A cysteine in a helix, close in sequence to a leucine, a valine and a glycine, was the most distinctive residue of the binding site. The target was a MarR-family DNA-binding transcriptional regulator from Frankiaceae, or possibly one domain of it, and the binder was a nanobody. All structures and effects on binding were computed, and none was measured.

Target sequence: MIHSAGQEAWLAIQVLIMAGEGQRQLHRVCQEVDLPPGALKVLLVLCGGPRPMRELVGFFQLDPSYITSMVDALERRGVARREPHPTDRRAKTVAITEDGRKVVERARELMTVPPQSFDVLSAAEQQQLLALLLRVLDAEMDIPDVMRPRPTA

Starting nanobody: QVKLEESGGGLVQAGGSLRLSCAASERSLINDFIAWFRQAPGAEREFVAVILVIVGIAYYADSVKGRFTISRDNAKVTVYLQMNNLKREDTAVYFCAVLLFFFNVKNPIGYAYWGQGTQVTVSS

Computed backbone of the complex, before any changes:
Amino acid sequence: MIHSAGQEAWLAIQVLIMAGEGQRQLHRVCQEVDLPPGALKVLLVLCGGPRPMRELVGFFQLDPSYITSMVDALERRGVARREPHPTDRRAKTVAITEDGRKVVERARELMTVPPQSFDVLSAAEQQQLLALLLRVLDAEMDIPDVMRPRPTA
Amino acid sequence: QVKLEESGGGLVQAGGSLRLSCAASERSLINDFIAWFRQAPGAEREFVAVILVIVGIAYYADSVKGRFTISRDNAKVTVYLQMNNLKREDTAVYFCAVLLFFFNVKNPIGYAYWGQGTQVTVSS
């Protein structure tokens, strides 16, 4: 089998995203905002608008009791609350609070911080890496649906 | 509060063009994926296009590919949707939104900071 520098670079990128810094960054963000990763994911979805519990269960495809426990965690922290459904009195919606929006913005700020492993590169090397990545991205005609790795639960 | 504001909608004849704008009131969009969605009466929101603002890389729904172009200004403050060769099926309210840090770019549930939308109506 022939190995090219391009094939090896692509494998290294996949390792950084899937096995390394992507997972550590999510866990550090969750530690900073003091939420379990599952609860933070639910909060991010709620930032787009109130959701019935059935919709959250359907989106995450997890056990309803697990989703319930994540919502309970968000309520205990005052970052989300259950509200009566506007048209179905037997249903509840979950809505983000103002404090929850502040948590989401803090989490997004933390996600832009590059991982500490970038510190092995000089400023000049980081600029070269950026230039190379921008050339590859400029050649790309579409953004893949799975461009960013999914956080772990 | 971060809010997006859409503008540039209106009434246009089939085959005509419009340019929509999307701006944030309280933050830079430079580090974000910004998308346009549209919603016709009685329908669900439909993905139109998305851009990673810092580099300008874009992806389009098949129904608009070749006719619509998403772009941003040089200061990366405003995102645009240039719509050419408009058809009656393009009639909808157009919304812009920010992709959260985990996503499927075509699924509206992954987006936040939705504006109120701007109406596009294509006649005849």

Residues were numbered sequentially along each chain, without an antibody numbering scheme. Each trial modified the incumbent, the best design up to that point.

## Trial 1: D32->Y

The D32->Y form of the binder was predicted to grip the target less tightly. D32, in CDR1, had formed a salt bridge with target R108. The variant had no reliable pose, so the cause remained an inference: a neutral, bulky ring could not supply the charge that had complemented the arginine. The starting design was retained.

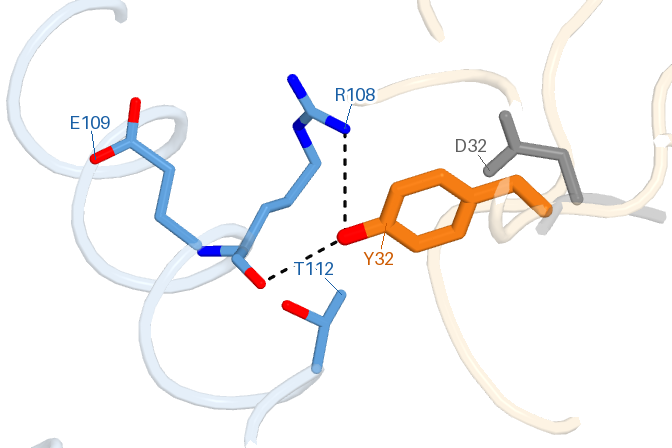
Binder D32->Y beside target R108, E109 and T112, with the old side chain in gray, the new one in orange and target residues in blue. The close-ups each come from a single predicted structure, whose polar contacts are dashed; a bond that most other predictions lack is treated as absent in the text.

## Trial 2: L100->M + A112->G

Introduced into CDR3, L100->M + A112->G improved the predicted affinity. L100 had only grazed target L44 and R108, whereas the flexible methionine packed against R108. A112 had rested on target C47, but glycine made only slight contact with C47 and G48, and binder Y113 also lost its packing on C47. The methionine's reach or the room freed by glycine may have helped, although neither was tested alone. Both were carried forward.

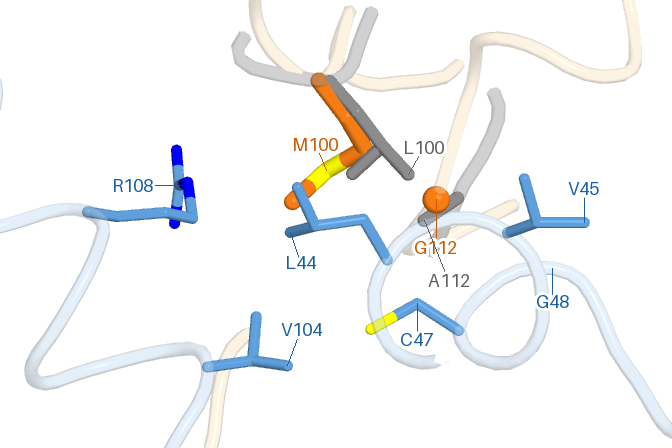
Binder L100->M + A112->G with target L44, V45, C47, G48, V104 and R108.

## Trial 3: F101->Q + Y111->V

Adding F101->Q + Y111->V to CDR3 was expected to weaken binding. F101 had no persistent target contact in the incumbent, while glutamine hydrogen-bonded to the backbone of target K41 and packed on L44. Y111 had brushed target G48, and valine lay just as loosely against V45, G48 and R51. The pose shifted: binder N107 reached target F59 and binder G112 formed a backbone hydrogen bond with G48, but binder I109 left V45. The new contacts evidently did not compensate for replacing two aromatic rings, and the pair was discarded.

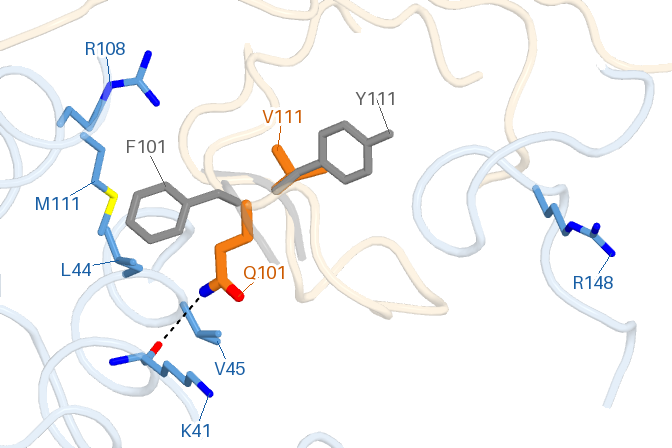
Binder F101->Q + Y111->V with target K41, L44, V45, R108, M111 and R148.

## Trial 4: I57->R + I109->L

With I57->R + I109->L, the complex was predicted to form more readily. In CDR2, I57 had packed on target L137 and D138. Arginine instead packed on L134 and formed a salt bridge with D138, a fitting combination for a helix bearing both nonpolar and acidic side chains. In CDR3, leucine kept the contacts of I109 with target R51 and F59 but exchanged V45 for E55. As the pose shifted, binder Y59 gained packing and a hydrogen bond with D138, and binder M100 reached target L44. The salt bridge was a plausible contributor, though its share was not isolated. This variant became the incumbent.

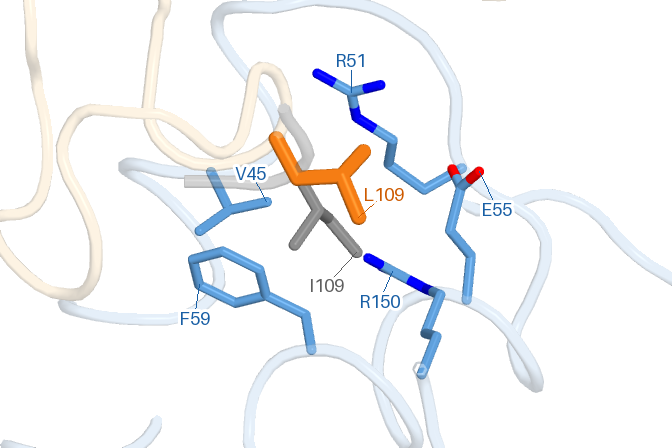
Binder I109->L with target V45, R51, E55, F59 and R150.

## Trial 5: L99->D

The L99->D form was predicted to grip the target far less tightly and was rejected. L99, in CDR3, had made only marginal contact with target R108, and the aspartate variant could not be placed with confidence. So slight a contact did not explain the loss; the leucine may have supported the loop's shape in a way that a charged residue could not.

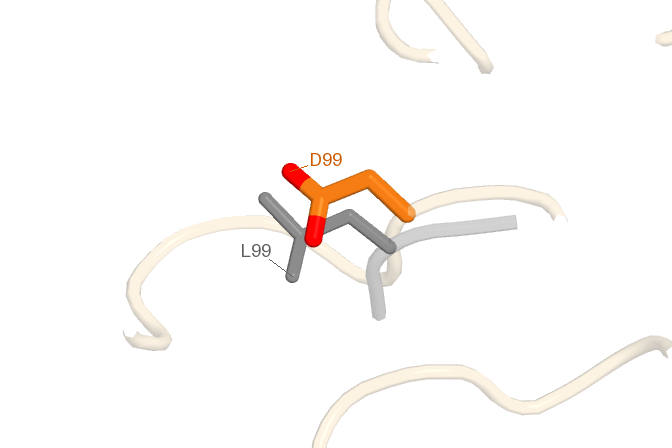
Binder L99->D, with no target residue close enough to be drawn.

## Trial 6: R27->K + N104->D

R27->K + N104->D left the computed affinity essentially unchanged. In CDR1, R27 had sat near the like charge of target R108, whereas lysine formed a salt bridge with target E105. In CDR3, N104 had skimmed target M147, and aspartate found no lasting partner. Despite the apparently better charge pairing there was no net gain, and the incumbent stood.

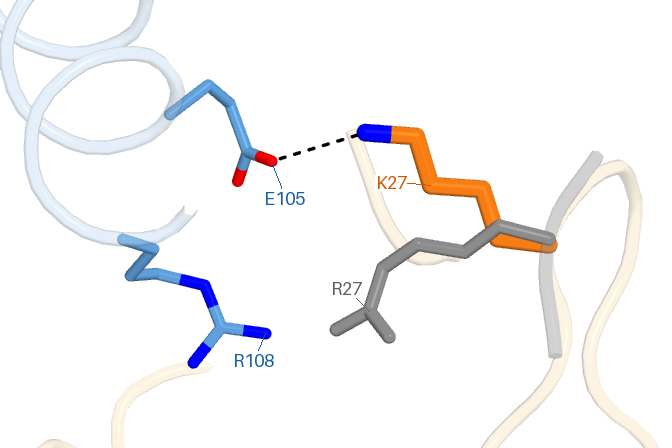
Binder R27->K with target E105 and R108.

## Trial 7: G112->I

Adding G112->I was expected to make binding weaker. The CDR3 glycine had lain lightly against target C47 and G48, and isoleucine packed on V45 and C47. Binder M100 lost its own contact with C47, while binder R27 moved away from target R108. The branched side chain probably crowded a close approach to the helix, and glycine was kept.

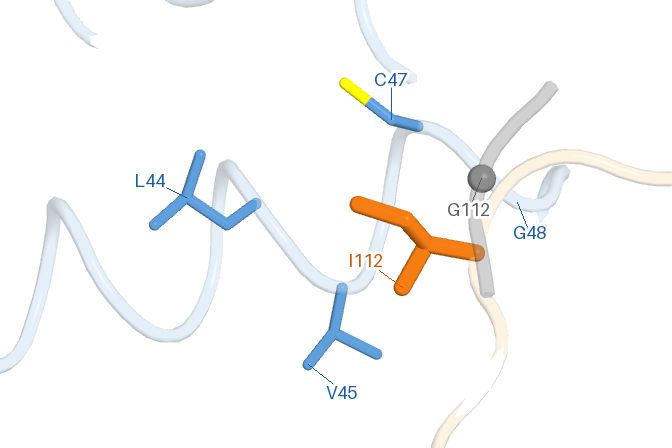
Binder G112->I with target L44, V45, C47 and G48.

## Trial 8: F101->Y

After F101->Y, the modelled complex formed about as readily as before. By this stage, F101 in CDR3 packed on target K41, F59 and F60. Tyrosine preserved these contacts and added L44 and V45. This largely nonpolar patch seemed to accept either ring, with no advantage from the hydroxyl, so phenylalanine remained.

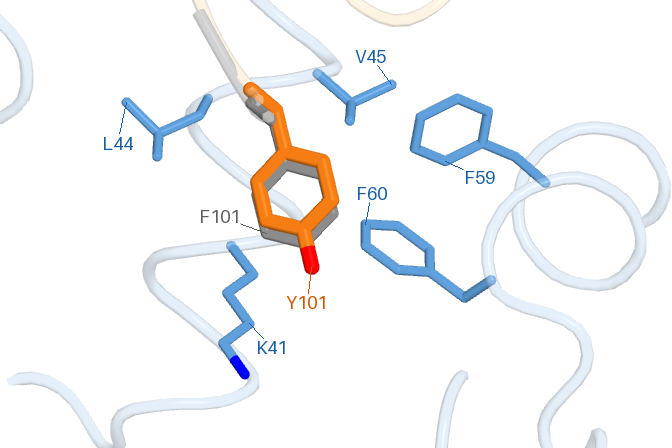
Binder F101->Y with target K41, L44, V45, F59 and F60.

## Trial 9: K106->R

The K106->R form was predicted to hold the target more tightly and became the incumbent. Both side chains at this CDR3 position formed a salt bridge with target D145, but arginine also packed against target R148. Flat guanidinium groups can stack despite their like charges, which may explain the gain. Elsewhere, binder V55 reached target L130, binder F101 reached target L44, and binder D62 came near the like charge of D145.

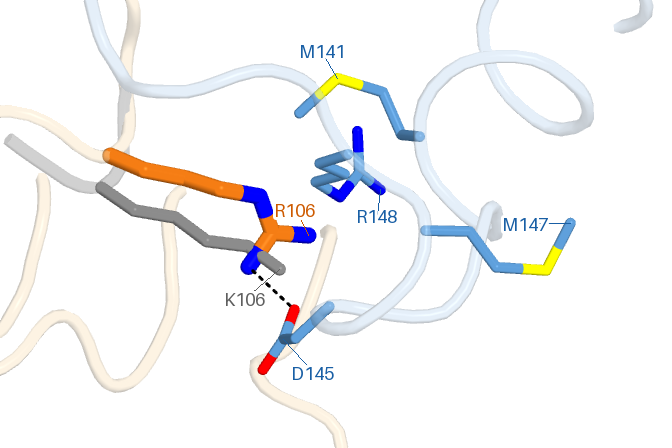
Binder K106->R with target M141, D145, M147 and R148.

## Trial 10: V105->L

Introduced into CDR3, V105->L roughly conserved the predicted affinity. Valine and leucine both packed on target M141, suggesting that the smaller aliphatic side chain already sufficed. Valine was retained.

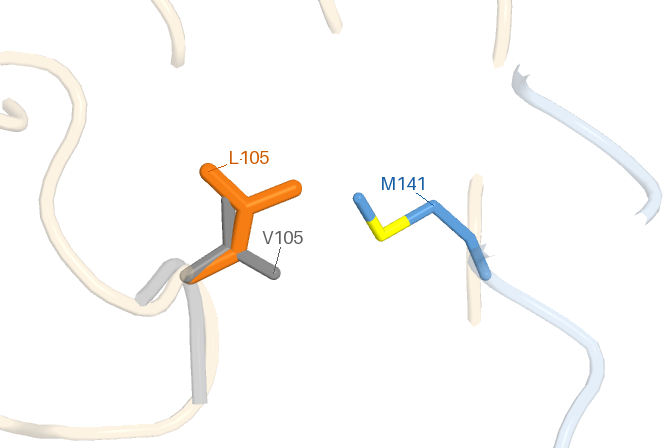
Binder V105->L with target M141.

## Trial 11: Y113->N

Adding Y113->N was expected to make binding much weaker. Y113, at the end of CDR3, had packed on target C47 and R108 and hydrogen-bonded to target E105, whereas asparagine scarcely reached C47 and E105. Binder M100 also lost target L44, and binder V55 lost L130. New contacts from binder R106 to the target M141 backbone and from binder W114 to target G48 did not compensate. The long aromatic side chain appeared necessary to span the two helices, and it was kept.

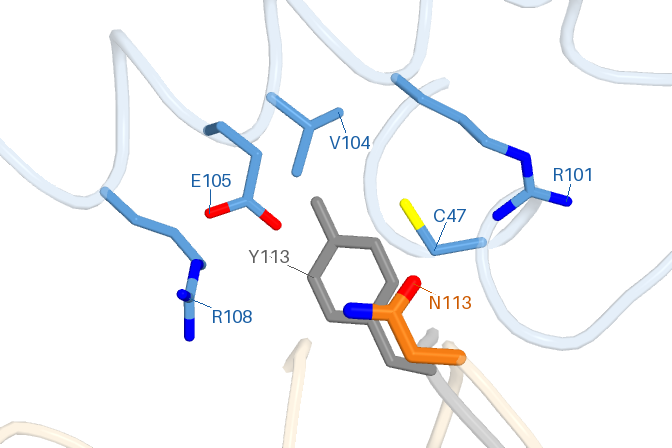
Binder Y113->N with target C47, R101, V104, E105 and R108.

## Trial 12: Y59->W + M100->V

With Y59->W + M100->V, the complex was predicted to form less readily. In CDR2, tryptophan kept the tyrosine's packing on target L137 and M141 and its hydrogen bond to D138, but no longer packed on D138. In CDR3, valine retained target L44 and R108 but lost the methionine's contact with C47 and its backbone hydrogen bond to R108. The pose shifted, separating binder F101, F103 and N107 from target M111, V45 and F59, respectively, although F101 gained F59. Either the larger ring or the shorter side chain could have been responsible, and neither was adopted.

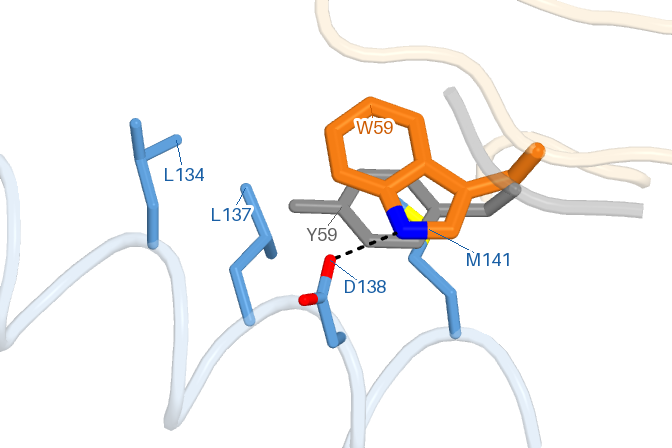
Binder Y59->W with target L134, L137, D138 and M141.

## Trial 13: L29->V

The L29->V form was predicted to grip the target more tightly and was carried forward. Neither residue at this CDR1 position made sustained contact with the target, and the only other change was that binder V55 left target L130. The contacts did not account for the improvement, which may have arisen from the loop's conformation.

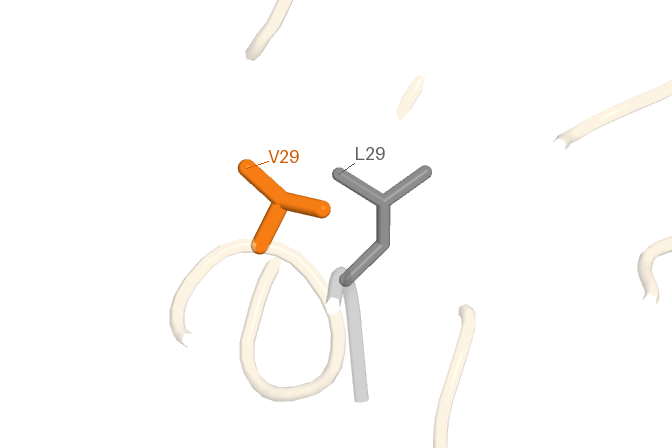
Binder L29->V, with no target residue close enough to be drawn.

## Trial 14: N107->E

Introduced into CDR3, N107->E gave about the same computed affinity. Both residues packed on target F59, and the added charge found no partner. Binder F101 gained target A107, and binder F102 gained target L26 and K41, without evident benefit. Asparagine was retained.

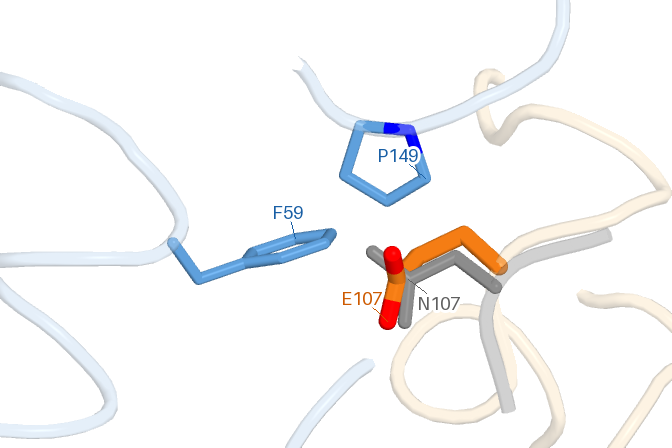
Binder N107->E with target F59 and P149.

## Trial 15: G112->D

Adding G112->D was expected to weaken binding greatly, and it was rejected. The CDR3 glycine had just skirted target L44, C47 and G48, and the variant yielded no dependable pose. Together with the isoleucine result, this suggested little room for a larger side chain, with a further cost for placing charge against a nonpolar surface.

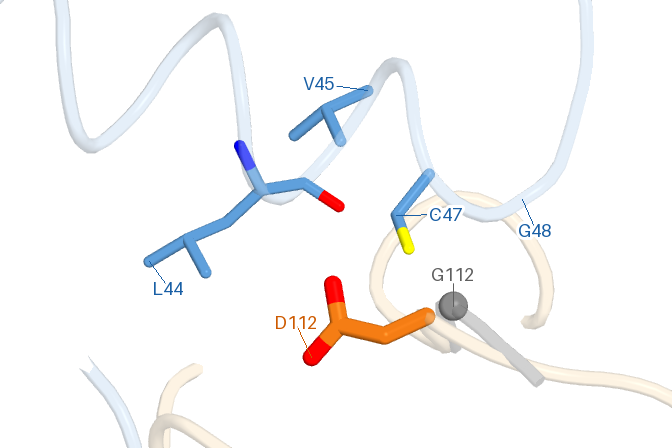
Binder G112->D, laid onto the earlier design's pose, with target L44, V45, C47 and G48.

## Final design

The best design came from trial 13 and carried L29->V + I57->R + L100->M + K106->R + I109->L + A112->G. It was predicted to bind far better than the starting nanobody, with moderate confidence in the modelled interface.

Final nanobody: QVKLEESGGGLVQAGGSLRLSCAASERSVINDFIAWFRQAPGAEREFVAVILVIVGRAYYADSVKGRFTISRDNAKVTVYLQMNNLKREDTAVYFCAVLMFFFNVRNPLGYGYWGQGTQVTVSS

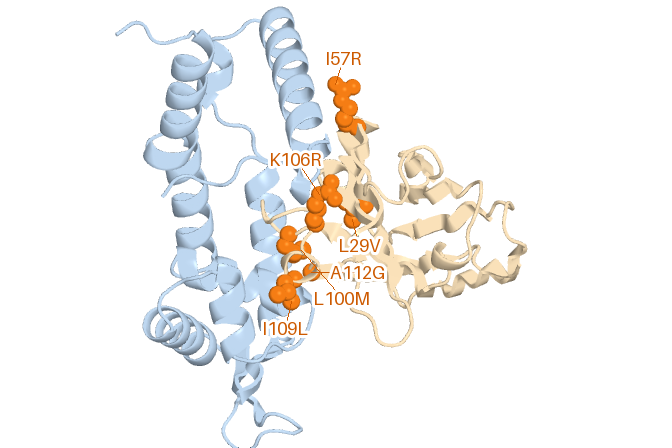
The whole final complex, with the target in pale blue, the binder in pale orange and side chains that differ from the start as orange spheres.

## What the target wanted from a binder

The predictions favored a nonpolar CDR3 surface, with binder M100, F101 and F103 together covering target K41, L44, V45, C47, F59, F60 and M111, and binder L109 lying on target R51, E55 and F59. Near target C47, they favored glycine at binder position 112 beside tyrosine at 113. Phenylalanine or tyrosine served at binder position 101, and valine or leucine at 105.

Around this core, they favored aspartate at binder position 32 opposite target R108, arginine at 57 and tyrosine at 59 against target D138, and arginine at 106 near target M141 and R148. The evidence for binder positions 57, 59, 100 and 109 came only from paired substitutions. Away from the interface, valine was preferred to leucine at 29.

The predictions argued against aspartate at binder position 99 or 112, bulk at 112, a short polar residue at 113, and replacing the acid at 32 with tyrosine. Additional contacts alone did not reliably improve predicted binding.